# A nanobody interface on a PaaI family thioesterase

A phenylalanine in a surface loop marks the site studied here on a PaaI family thioesterase from Rhodovulum sulfidophilum. Beside it lie a hydrophobic stretch of helix and a strand bearing arginines. The binder is a nanobody (VHH). All structures and effects described here come from computation, and none from experiment.

Target sequence: MEIAERHSNAEGRMHGGVIASLLDAACGLPVRFIAPETDLVRAVTLTLSVSYIAAPKGPRVRATGRITGGGHRLVFSSGEVRDTDGRLIATATGSFKRLAPAAPGPTSKEPT

Starting binder: EVQLVESGGGLVQAGGSLRLSCVASGITFGNGLTAWYRQPPGNERDWVATIEGVIEVYADSVKGRFTVSRDNAKNTLYLQMNSLEPEDTATYYCWDYRNNIWGQGTLVTVSS

Predicted complex (target, then binder):
């Protein structure tokens, strides 16, 4: 996500709330794409702990996340946000709960 | 009329590299959620990597070796695969979440 000028023009910094939302998304996304599963699963955030390391000075950031532990239902993840120079802006750790899928519908589909 | 077309597969020696491309027509990737999956011979399809906006996430089996990226000017999704192993042998598919469409796949064979 490129930080818009108005998001960054207040004292040259991005709002901490925007960074936290990005980390929640980055930490949560891999929870939905786990091996060996082939479908996206729904998940909800249980906890997210954000550490703000440096003020973002540039207009652009990149985020990534990965699963760090847990099981099928309770999953732990970590994430980071960096600016375009690779400078670490913030990190997070979080826990997520995978929701049970809706009852599996017929994969071939409609009832008669 | 709406298509995803993968290319760049082939035979490569273990330790080698390949770059896969997925060109979309009839839709625009934009900042949407798009992903790479792979299907090893005789096995189920596995998730590999996802990009959504500035967020990149990877399956543990490919983290540090594979990089997903997108060039919106070319409407193309990429997968850079480095340090390839025989276990990476599979047909690789790109997938677009919003339209729920798959490409026809490109075969990657990694020999020891």
């Amino acid at each position: 996500m490129e930080i818009a000028e108005r998001h960054s023009n207040a004292e040259g910094r991005m709002h901490g709330g925007v960074i936290a939302s990005l980390l929640d998304a980055a930490c949560g996304l891999p929870v939905r794409f786990i091996a060996p599963e082939t479908d996206l699963v729904r998940a909800v955030t249980l906890t997210l702990s954000v550490s703000y390391i440096a003020a973002p000075k540039g207009p652009r950031v990149r985020a990534t996340g990965r699963i760090t532990g847990g099981g099928h239902r309770l999953v732990f993840s970590s994430g980071e946000v960096r600016d375009t120079d690779g400078r670490l802006i913030a990190t997070a750790t979080g826990s997520f709960k995978r929701l049970a899928p809706a009852a599996p519908g017929p994969t071939s589909k409609e009832p008669t | 009329e709406v298509q995803l077309v993968e290319s760049g597969g082939g035979l490569v020696q273990a330790g080698g590299s390949l770059r896969l491309s997925c060109v979309a027509s009839g839709i625009t990737f934009g900042n949407g959620l798009t992903a790479w999956y792979r299907q090893p011979p005789g096995n189920e399809r596995d998730w590999v990597a996802t990009i959504e906006g500035v967020i990149e996430v990877y399956a543990d089996s490919v983290k540090g070796r594979f990089t997903v990226s997108r060039d919106n000017a070319k409407n193309t999704l990429y997968l850079q695969m480095n340090s390839l192993e025989p276990e990476d042998t599979a047909t690789y598919y790109c997938w677009d979440y919003r339209n729920n469409i798959w490409g026809q796949g490109t075969l990657v064979t990694v020999s020891s």

Numbering runs sequentially along each chain rather than by an antibody scheme, and all mutations are in the binder. At the start, binder Leu33, Tyr37, Trp47, Thr50 and Trp95 surround that phenylalanine, target Phe33, while CDR2 lies between the helix and the strand. Each candidate is made from the current lead, initially the starting binder, and compared with it.

## CDR2 between helix and strand

The first candidate combines p.Val54Phe and p.Tyr97Glu. Binder Val54 packs against target Met1 and Leu22 and pairs its backbone with target Ala63, while Tyr97, in CDR3, rests on target Leu40. Together, the mutations are a large setback for predicted binding. No reliable pose emerges. The ring may crowd the helix, or the carboxylate may suit the leucine poorly.

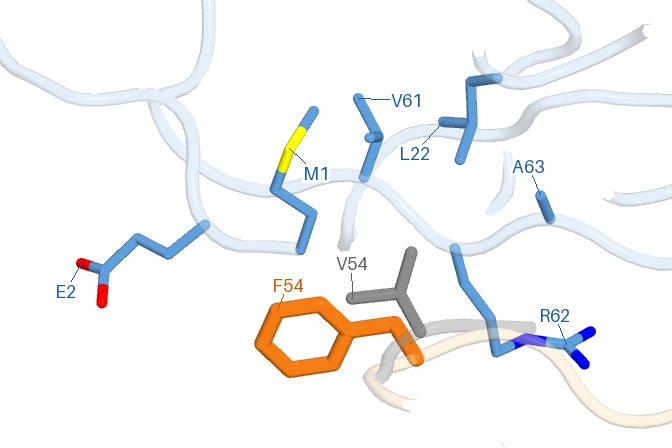
The site of p.Val54Phe near target Met1, Leu22 and Ala63, with the old side chain gray, the new one orange and target residues blue. Each close-up shows one of several predicted models, with close polar atoms joined by dashes; some don't hold up in repeat predictions, and the text doesn't count them.

Next come p.Glu52Val, p.Ile55Lys and p.Glu56Asp. Binder Glu52 only grazes target Leu29, Ile55 packs on target Ala25 and Ala26, and Glu56 forms a salt bridge with target Arg62 and backbone hydrogen bonds with Ala63 and Thr64. Versus the current lead, this candidate is predicted to bind far worse. Its placement is uncertain, and a lysine charge against nonpolar alanines is a plausible cause.

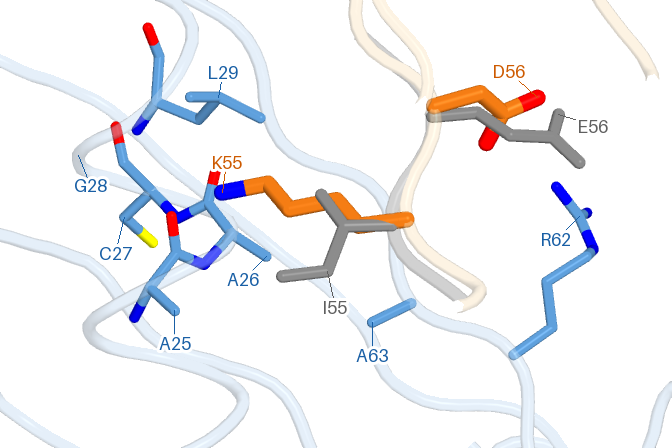
Mutations p.Ile55Lys and p.Glu56Asp beside target Ala25, Ala26 and Arg62.

Mutations p.Glu52Gly, p.Val54Gly and p.Tyr97Leu replace binder side chains near target Leu29, Leu22 and Leu40, respectively. There is reason to expect that they make binding much weaker. The model finds no convincing complex, perhaps because the glycines loosen CDR2 and remove packing.

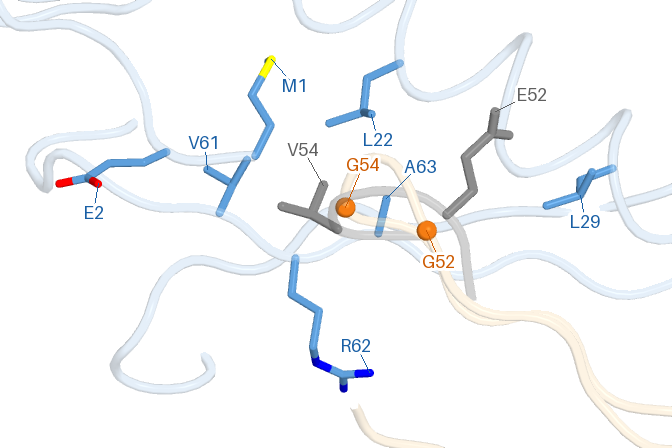
Mutations p.Val54Gly and p.Glu52Gly near target Met1, Leu22 and Leu29.

The pair p.Glu56Asn and p.Val57Ser alters the binder's partner for target Arg62 and a valine that packs on target Leu29, Pro30 and Gly65. With both, the complex is predicted to form far less readily. No dependable pose results. Asparagine cannot make the salt bridge, and serine brings a hydroxyl to a nonpolar patch; either could matter.

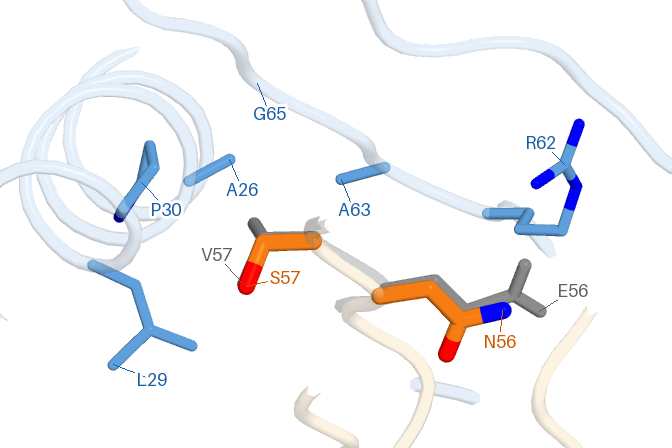
Mutations p.Val57Ser and p.Glu56Asn beside target Leu29, Pro30 and Arg62.

## The hydrophobic face from Ala25 to Phe33

In p.Leu33Tyr with p.Ile55Pro, the outgoing CDR1 leucine packs on target Phe33 and Leu40, and the isoleucine covers the target's helical alanines. For this variant, modelled binding deteriorates sharply. It has no settled position on the target. Proline restricts the backbone and may distort CDR2, though the tyrosine could also contribute.

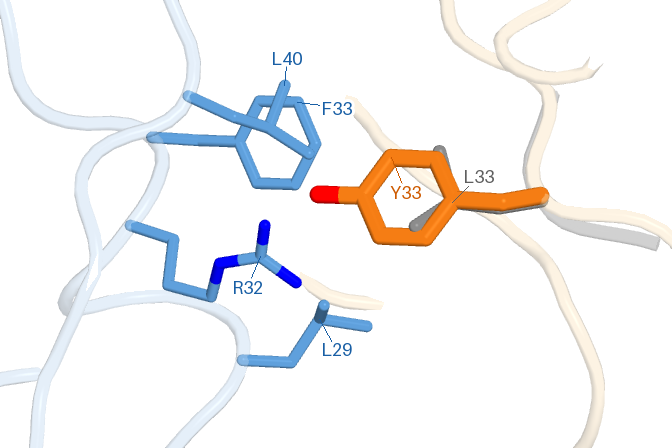
Mutation p.Leu33Tyr among target Leu29, Phe33 and Leu40.

Another candidate makes p.Leu33Ile and p.Ile55Leu at those positions and adds p.Glu56Pro, at the residue bonded to target Arg62 and Ala63. The computed effect on target engagement is a large reduction. No pose can be trusted. Proline lacks both the charge and the backbone NH of glutamate, so it probably pairs poorly with the strand.

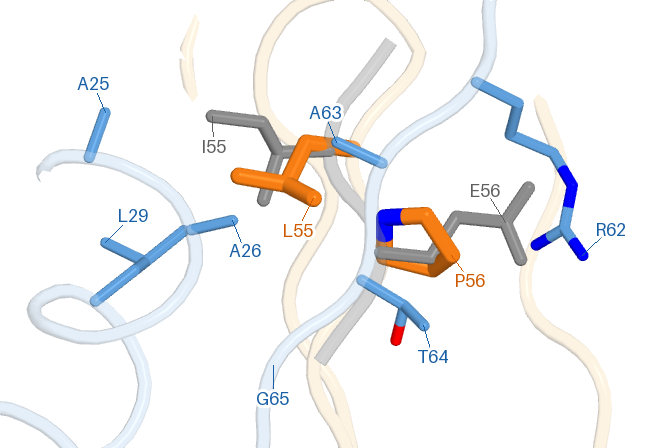
Mutations p.Ile55Leu and p.Glu56Pro beside target Ala25, Ala26, Arg62 and Ala63.

Mutations p.Val57Leu and p.Tyr97Lys change the binder residue against target Leu29, Pro30 and Gly65 and the one against target Leu40. Introduced together, they improve predicted binding, and this candidate becomes the current lead. Both new side chains keep their predecessors' partners. In addition, binder Trp95 packs on target Pro36, and binder Trp102 hydrogen-bonds to target Glu37. A closer fit to this target loop may explain the gain, but neither mutation is tested alone.

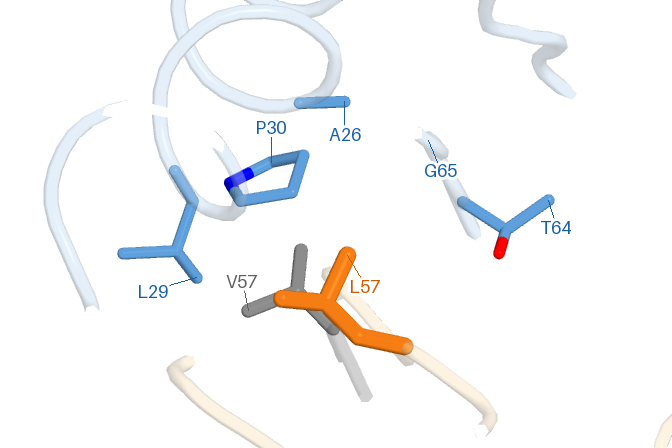
Mutation p.Val57Leu against target Leu29, Pro30 and Gly65.

The next candidate carries p.Leu33Pro and p.Leu57Tyr. Binder Leu33 now only brushes target Leu29, Phe33 and Leu40, while Leu57 sits against target Leu29, Pro30 and Gly65. Relative to the current lead, the pair is expected to bind far worse. The complex cannot be placed reliably. Tyrosine may be too large for the space between helix and strand, and proline may disturb CDR1.

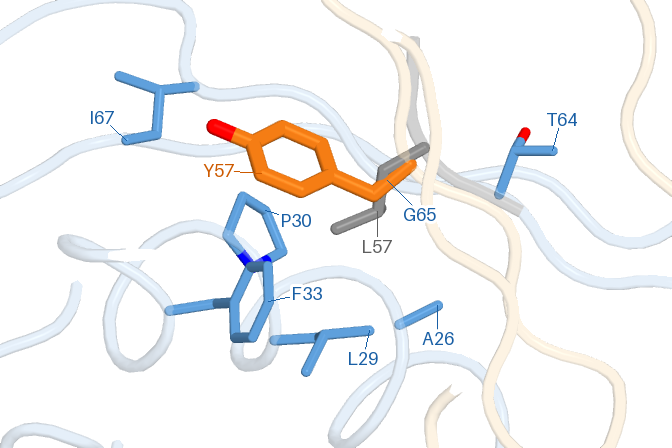
Mutation p.Leu57Tyr near target Leu29, Pro30 and Gly65.

Mutations p.Leu33Val, p.Thr50Met and p.Ile55Val replace two binder residues in light contact with target Phe33, and an isoleucine that here spans target Leu22, Ala25, Ala26 and Leu29. The prediction is for much weaker binding. Binder Met50 packs on target Leu29 and Phe33, but Val55 no longer reaches target Leu22. The pose shifts: a salt bridge appears between binder Glu52 and target Arg32, while binder Trp95 leaves target Phe33 and Leu57 leaves target Gly65. The new contacts apparently do not compensate for the displacement.

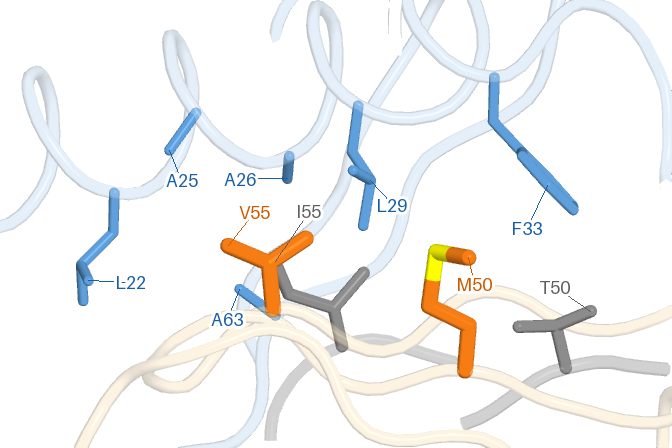
Mutations p.Ile55Val and p.Thr50Met beside target Leu22, Ala26, Leu29 and Phe33.

## The helix and the strand edge

With p.Leu33Lys and p.Ile55Leu, the binder again changes its light contact near target Phe33 and its main contact with the target helix. This complex is expected to form much less readily. No credible pose is found. A charge near the phenylalanine may be costly, or leucine's different branching may fit the helix poorly.

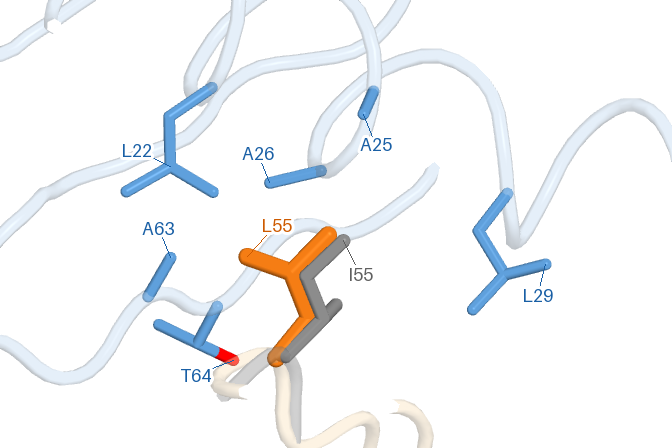
Mutation p.Ile55Leu facing target Leu22, Ala25, Ala26 and Leu29.

A further candidate combines p.Thr34Leu, p.Glu56Asp and p.Leu57Ala. Binder Thr34 has no consistent target contact, Glu56 bonds to target Arg62, Ala63 and Thr64, and Leu57 packs on target Leu29, Pro30 and Gly65. For this variant, predicted binding improves, and it becomes the current lead.

Binder Asp56 keeps the salt bridge and the backbone pairing with target Ala63, adds backbone pairing with target Gly65, and both packs on and hydrogen-bonds to target Thr64. Ala57 still touches target Leu29 and Pro30, while Leu34 stays out of steady contact. The pose shifts, bringing binder Tyr37, Glu44 and Trp47 onto target Phe33, Pro36 and Pro30, respectively, and CDR2 away from target Leu22. Shorter side chains may let the backbones pair more closely. Aspartate is no guarantee, however, since it also appears in the earlier candidate with p.Ile55Lys.

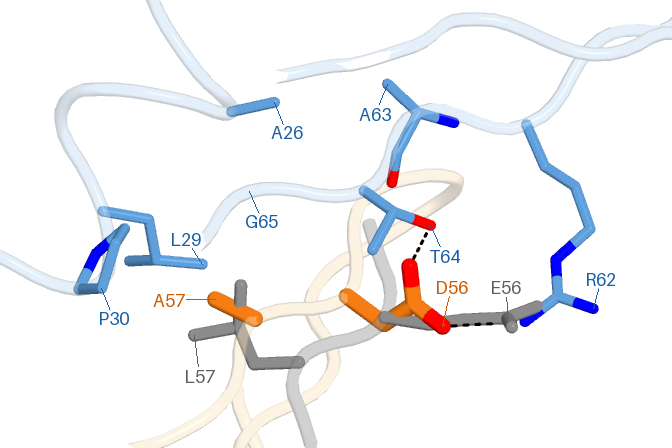
Mutations p.Glu56Asp and p.Leu57Ala beside target Leu29, Pro30, Arg62, Thr64 and Gly65.

Mutations p.Leu33Phe, p.Asp56Thr and p.Tyr58Gly follow. Binder Leu33 packs on target Phe33, Asp56 pairs with target Arg62 and the strand backbone, and Tyr58 lies on target Thr64 with a backbone bond to target Gly65. The set is a setback for predicted binding. The new phenylalanine reaches target Leu29, Phe33 and Leu40, and binder Thr56 keeps the backbone pairing. However, the salt bridge disappears and Gly58 scarcely meets the strand, losses that probably outweigh the added packing.

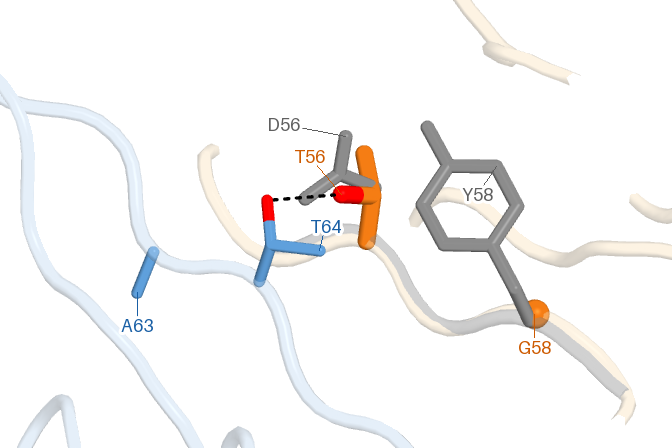
Mutations p.Asp56Thr and p.Tyr58Gly beside target Ala63 and Thr64.

In p.Val54Ser with p.Ile55Val and p.Ala57Leu, the valine being replaced contributes only a backbone bond to target Ala63. The isoleucine covers target Ala25 and Ala26, and the alanine touches target Leu29 and Pro30. Versus the current lead, this candidate binds worse in the model. All those contacts survive, and binder Val55 adds target Leu29, but the framework contacts gained with the current lead give way to others. Leucine, acceptable earlier, may be too bulky for the closer strand pairing.

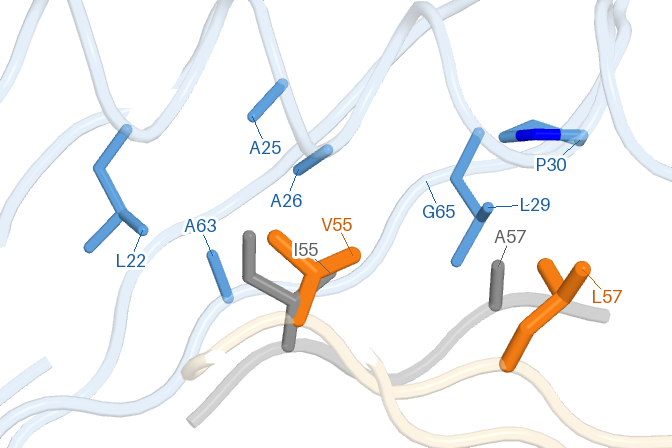
Mutations p.Ile55Val and p.Ala57Leu against target Ala25, Ala26, Leu29 and Pro30.

The trio p.Leu33Val, p.Ala35Thr and p.Ile55Val changes a binder residue that packs on target Phe33, one that skims it, and the one over the target's helical alanines. Binding is expected to become much weaker. Each replacement keeps the same partners, although binder Tyr37 loses target Phe33 and binder Val68 gains a backbone bond to target Arg62. These modest differences do not explain so large a drop.

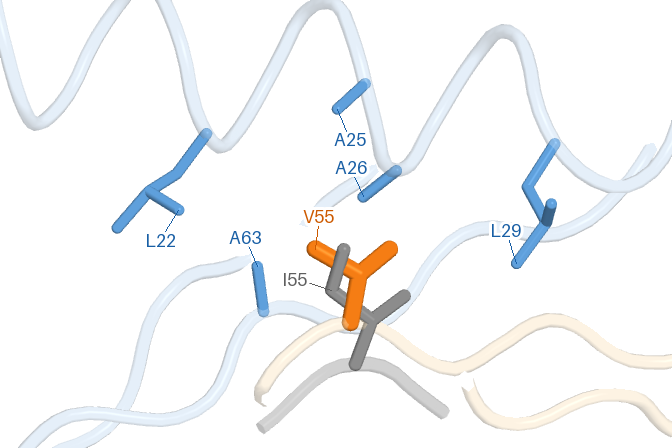
Mutation p.Ile55Val facing target Ala25, Ala26 and Leu29.

Mutations p.Val54Ser, p.Ile55Thr and p.Ala57Gly act on the binder's contacts with target Ala63, the helical alanines, and Leu29 and Pro30. With them, the modelled complex forms less readily. Binder Ser54 keeps the backbone bond, but Thr55 retains only target Ala26, and Gly57 makes only glancing contact. Thinner hydrophobic packing is the likely cost, despite new polar contacts with target Arg32, Glu37 and Arg62.

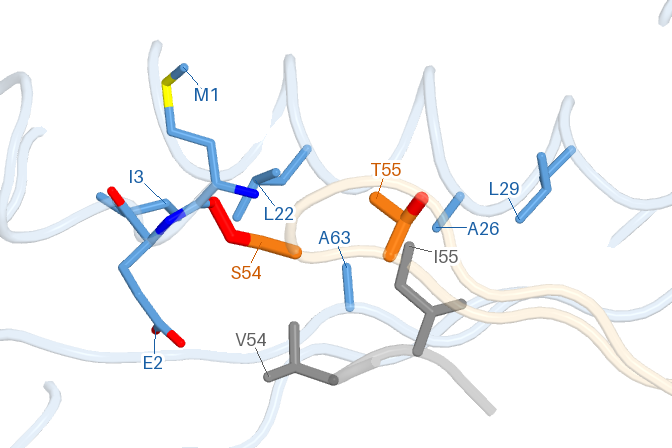
Mutations p.Ile55Thr and p.Val54Ser near target Leu22, Ala26 and Ala63.

## The position facing Arg62

Mutations p.Ala35Tyr, p.Asp56Glu and p.Tyr58Gln replace a binder alanine at the edge of target Phe33 and two residues that run along target Arg62 to Gly65. For this variant, computed binding deteriorates greatly. No reliable pose remains. The new tyrosine may crowd target Phe33 while the other changes loosen the hold on the strand.

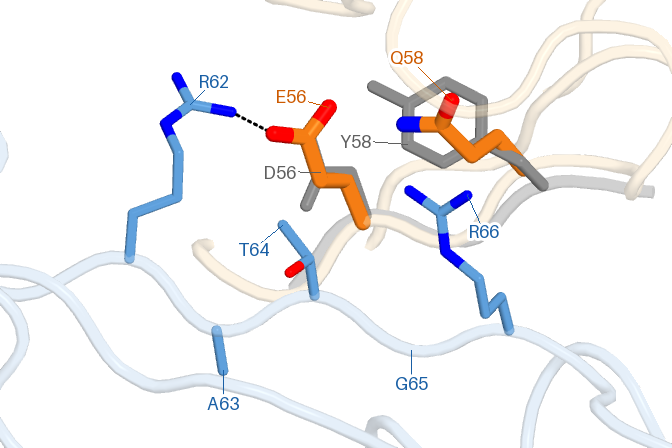
Mutations p.Asp56Glu and p.Tyr58Gln along target Arg62, Thr64 and Gly65.

The combination p.Ile55Ala, p.Asp56Glu and p.Tyr58Lys alters the binder's contacts with the target's helical alanines, Arg62 and Thr64. Predicted target engagement falls far below that of the current lead. Binder Glu56 keeps the salt bridge and backbone pairing but lacks the hydrogen bond to target Thr64. Ala55 touches only target Ala26, and Lys58 finds no steady partner. The salt bridge seems insufficient once the flanking packing is lost.

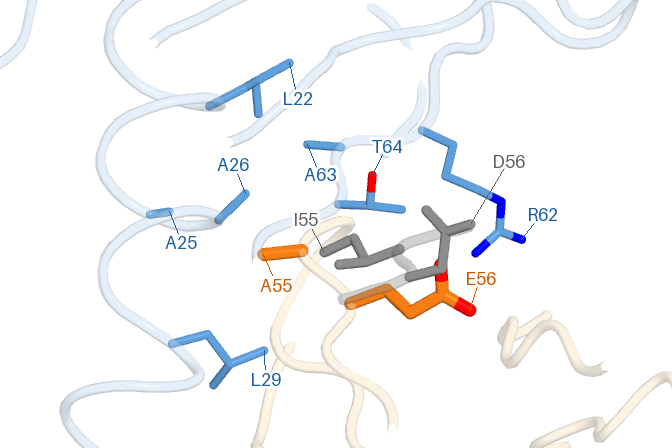
Mutations p.Asp56Glu and p.Ile55Ala beside target Ala25, Ala26, Arg62 and Thr64.

In p.Asp56His with p.Ala57Gln and p.Trp95Leu, the outgoing residues bond to the target strand, pack on target Leu29 and Pro30, and graze target Thr38, respectively. They are a major setback for predicted binding. Binder His56 hydrogen-bonds to target Arg62 without a salt bridge and loses the pairing with target Gly65, whose backbone Gln57 now engages. Leu95 meets target Pro36. The pose shifts and binder Trp47 leaves target Pro30 and Phe33, suggesting that the larger CDR2 side chains unseat the framework.

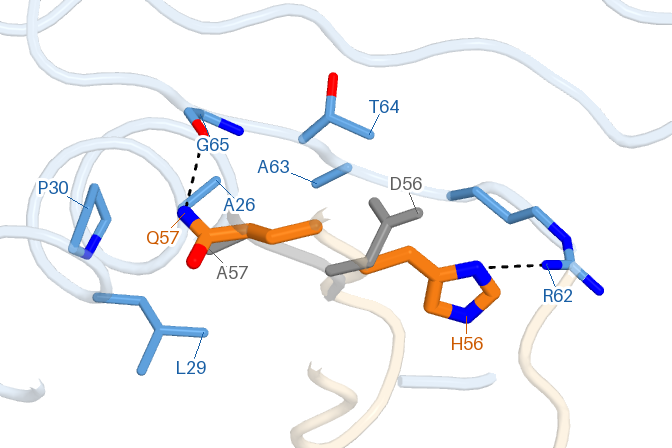
Mutations p.Asp56His and p.Ala57Gln beside target Leu29, Pro30, Arg62 and Gly65.

Mutations p.Ile55Asp and p.Asp56Glu replace the binder residue over target Ala25 and Ala26 and its neighbour facing target Arg62. Versus the current lead, the pair is predicted to bind far worse. No convincing complex forms. Because glutamate at position 56 supports a pose in other designs, a carboxylate against the nonpolar helix is the likelier cause.

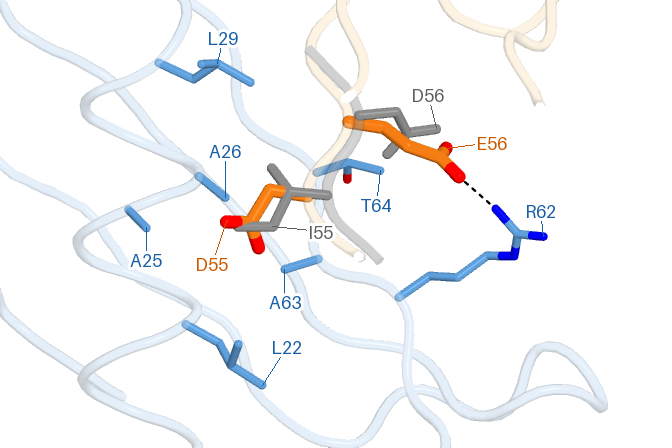
Mutations p.Asp56Glu and p.Ile55Asp beside target Ala25, Ala26 and Arg62.

## The whole interface

The best design carries p.Thr34Leu, p.Glu56Asp, p.Val57Ala and p.Tyr97Lys. It is predicted to bind far better than the starting binder, and its interface is modelled with confidence.

Final binder: EVQLVESGGGLVQAGGSLRLSCVASGITFGNGLLAWYRQPPGNERDWVATIEGVIDAYADSVKGRFTVSRDNAKNTLYLQMNSLEPEDTATYYCWDKRNNIWGQGTLVTVSS

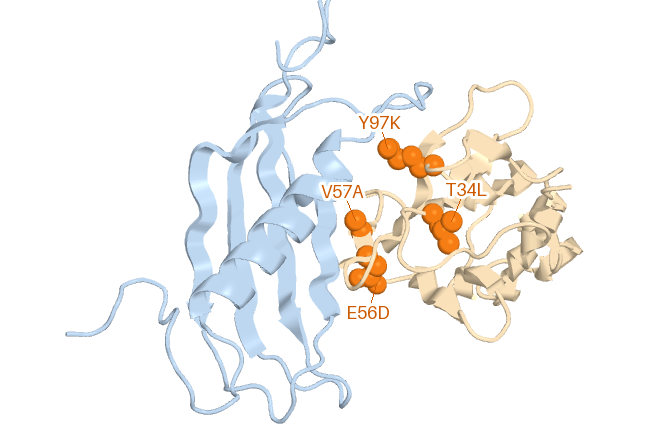
The final complex, with the target pale blue, the binder pale orange and side chains that differ from the start as orange spheres.

The predictions favor a CDR2 whose backbone pairs with target Ala63 and Gly65 through binder positions 54, 56 and 58. Position 56 does best with an acid for target Arg62, preferably aspartate in this pose, and Tyr58 covers target Thr64. Against the target helix, they favor isoleucine at 55 and a nonpolar residue at 57, with alanine in the best design. Binder Leu33, Tyr37, Trp47 and Thr50 enclose target Phe33, while Glu44, Trp102 and Lys97 meet target Pro36, Thr38 and Leu40, respectively.

The predictions disfavor charge at binder position 55, proline or glycine at the CDR2 contacts, a bulky ring at 57, and loss of the acid at 56. Because every candidate carries several mutations, these preferences are inferred from combinations.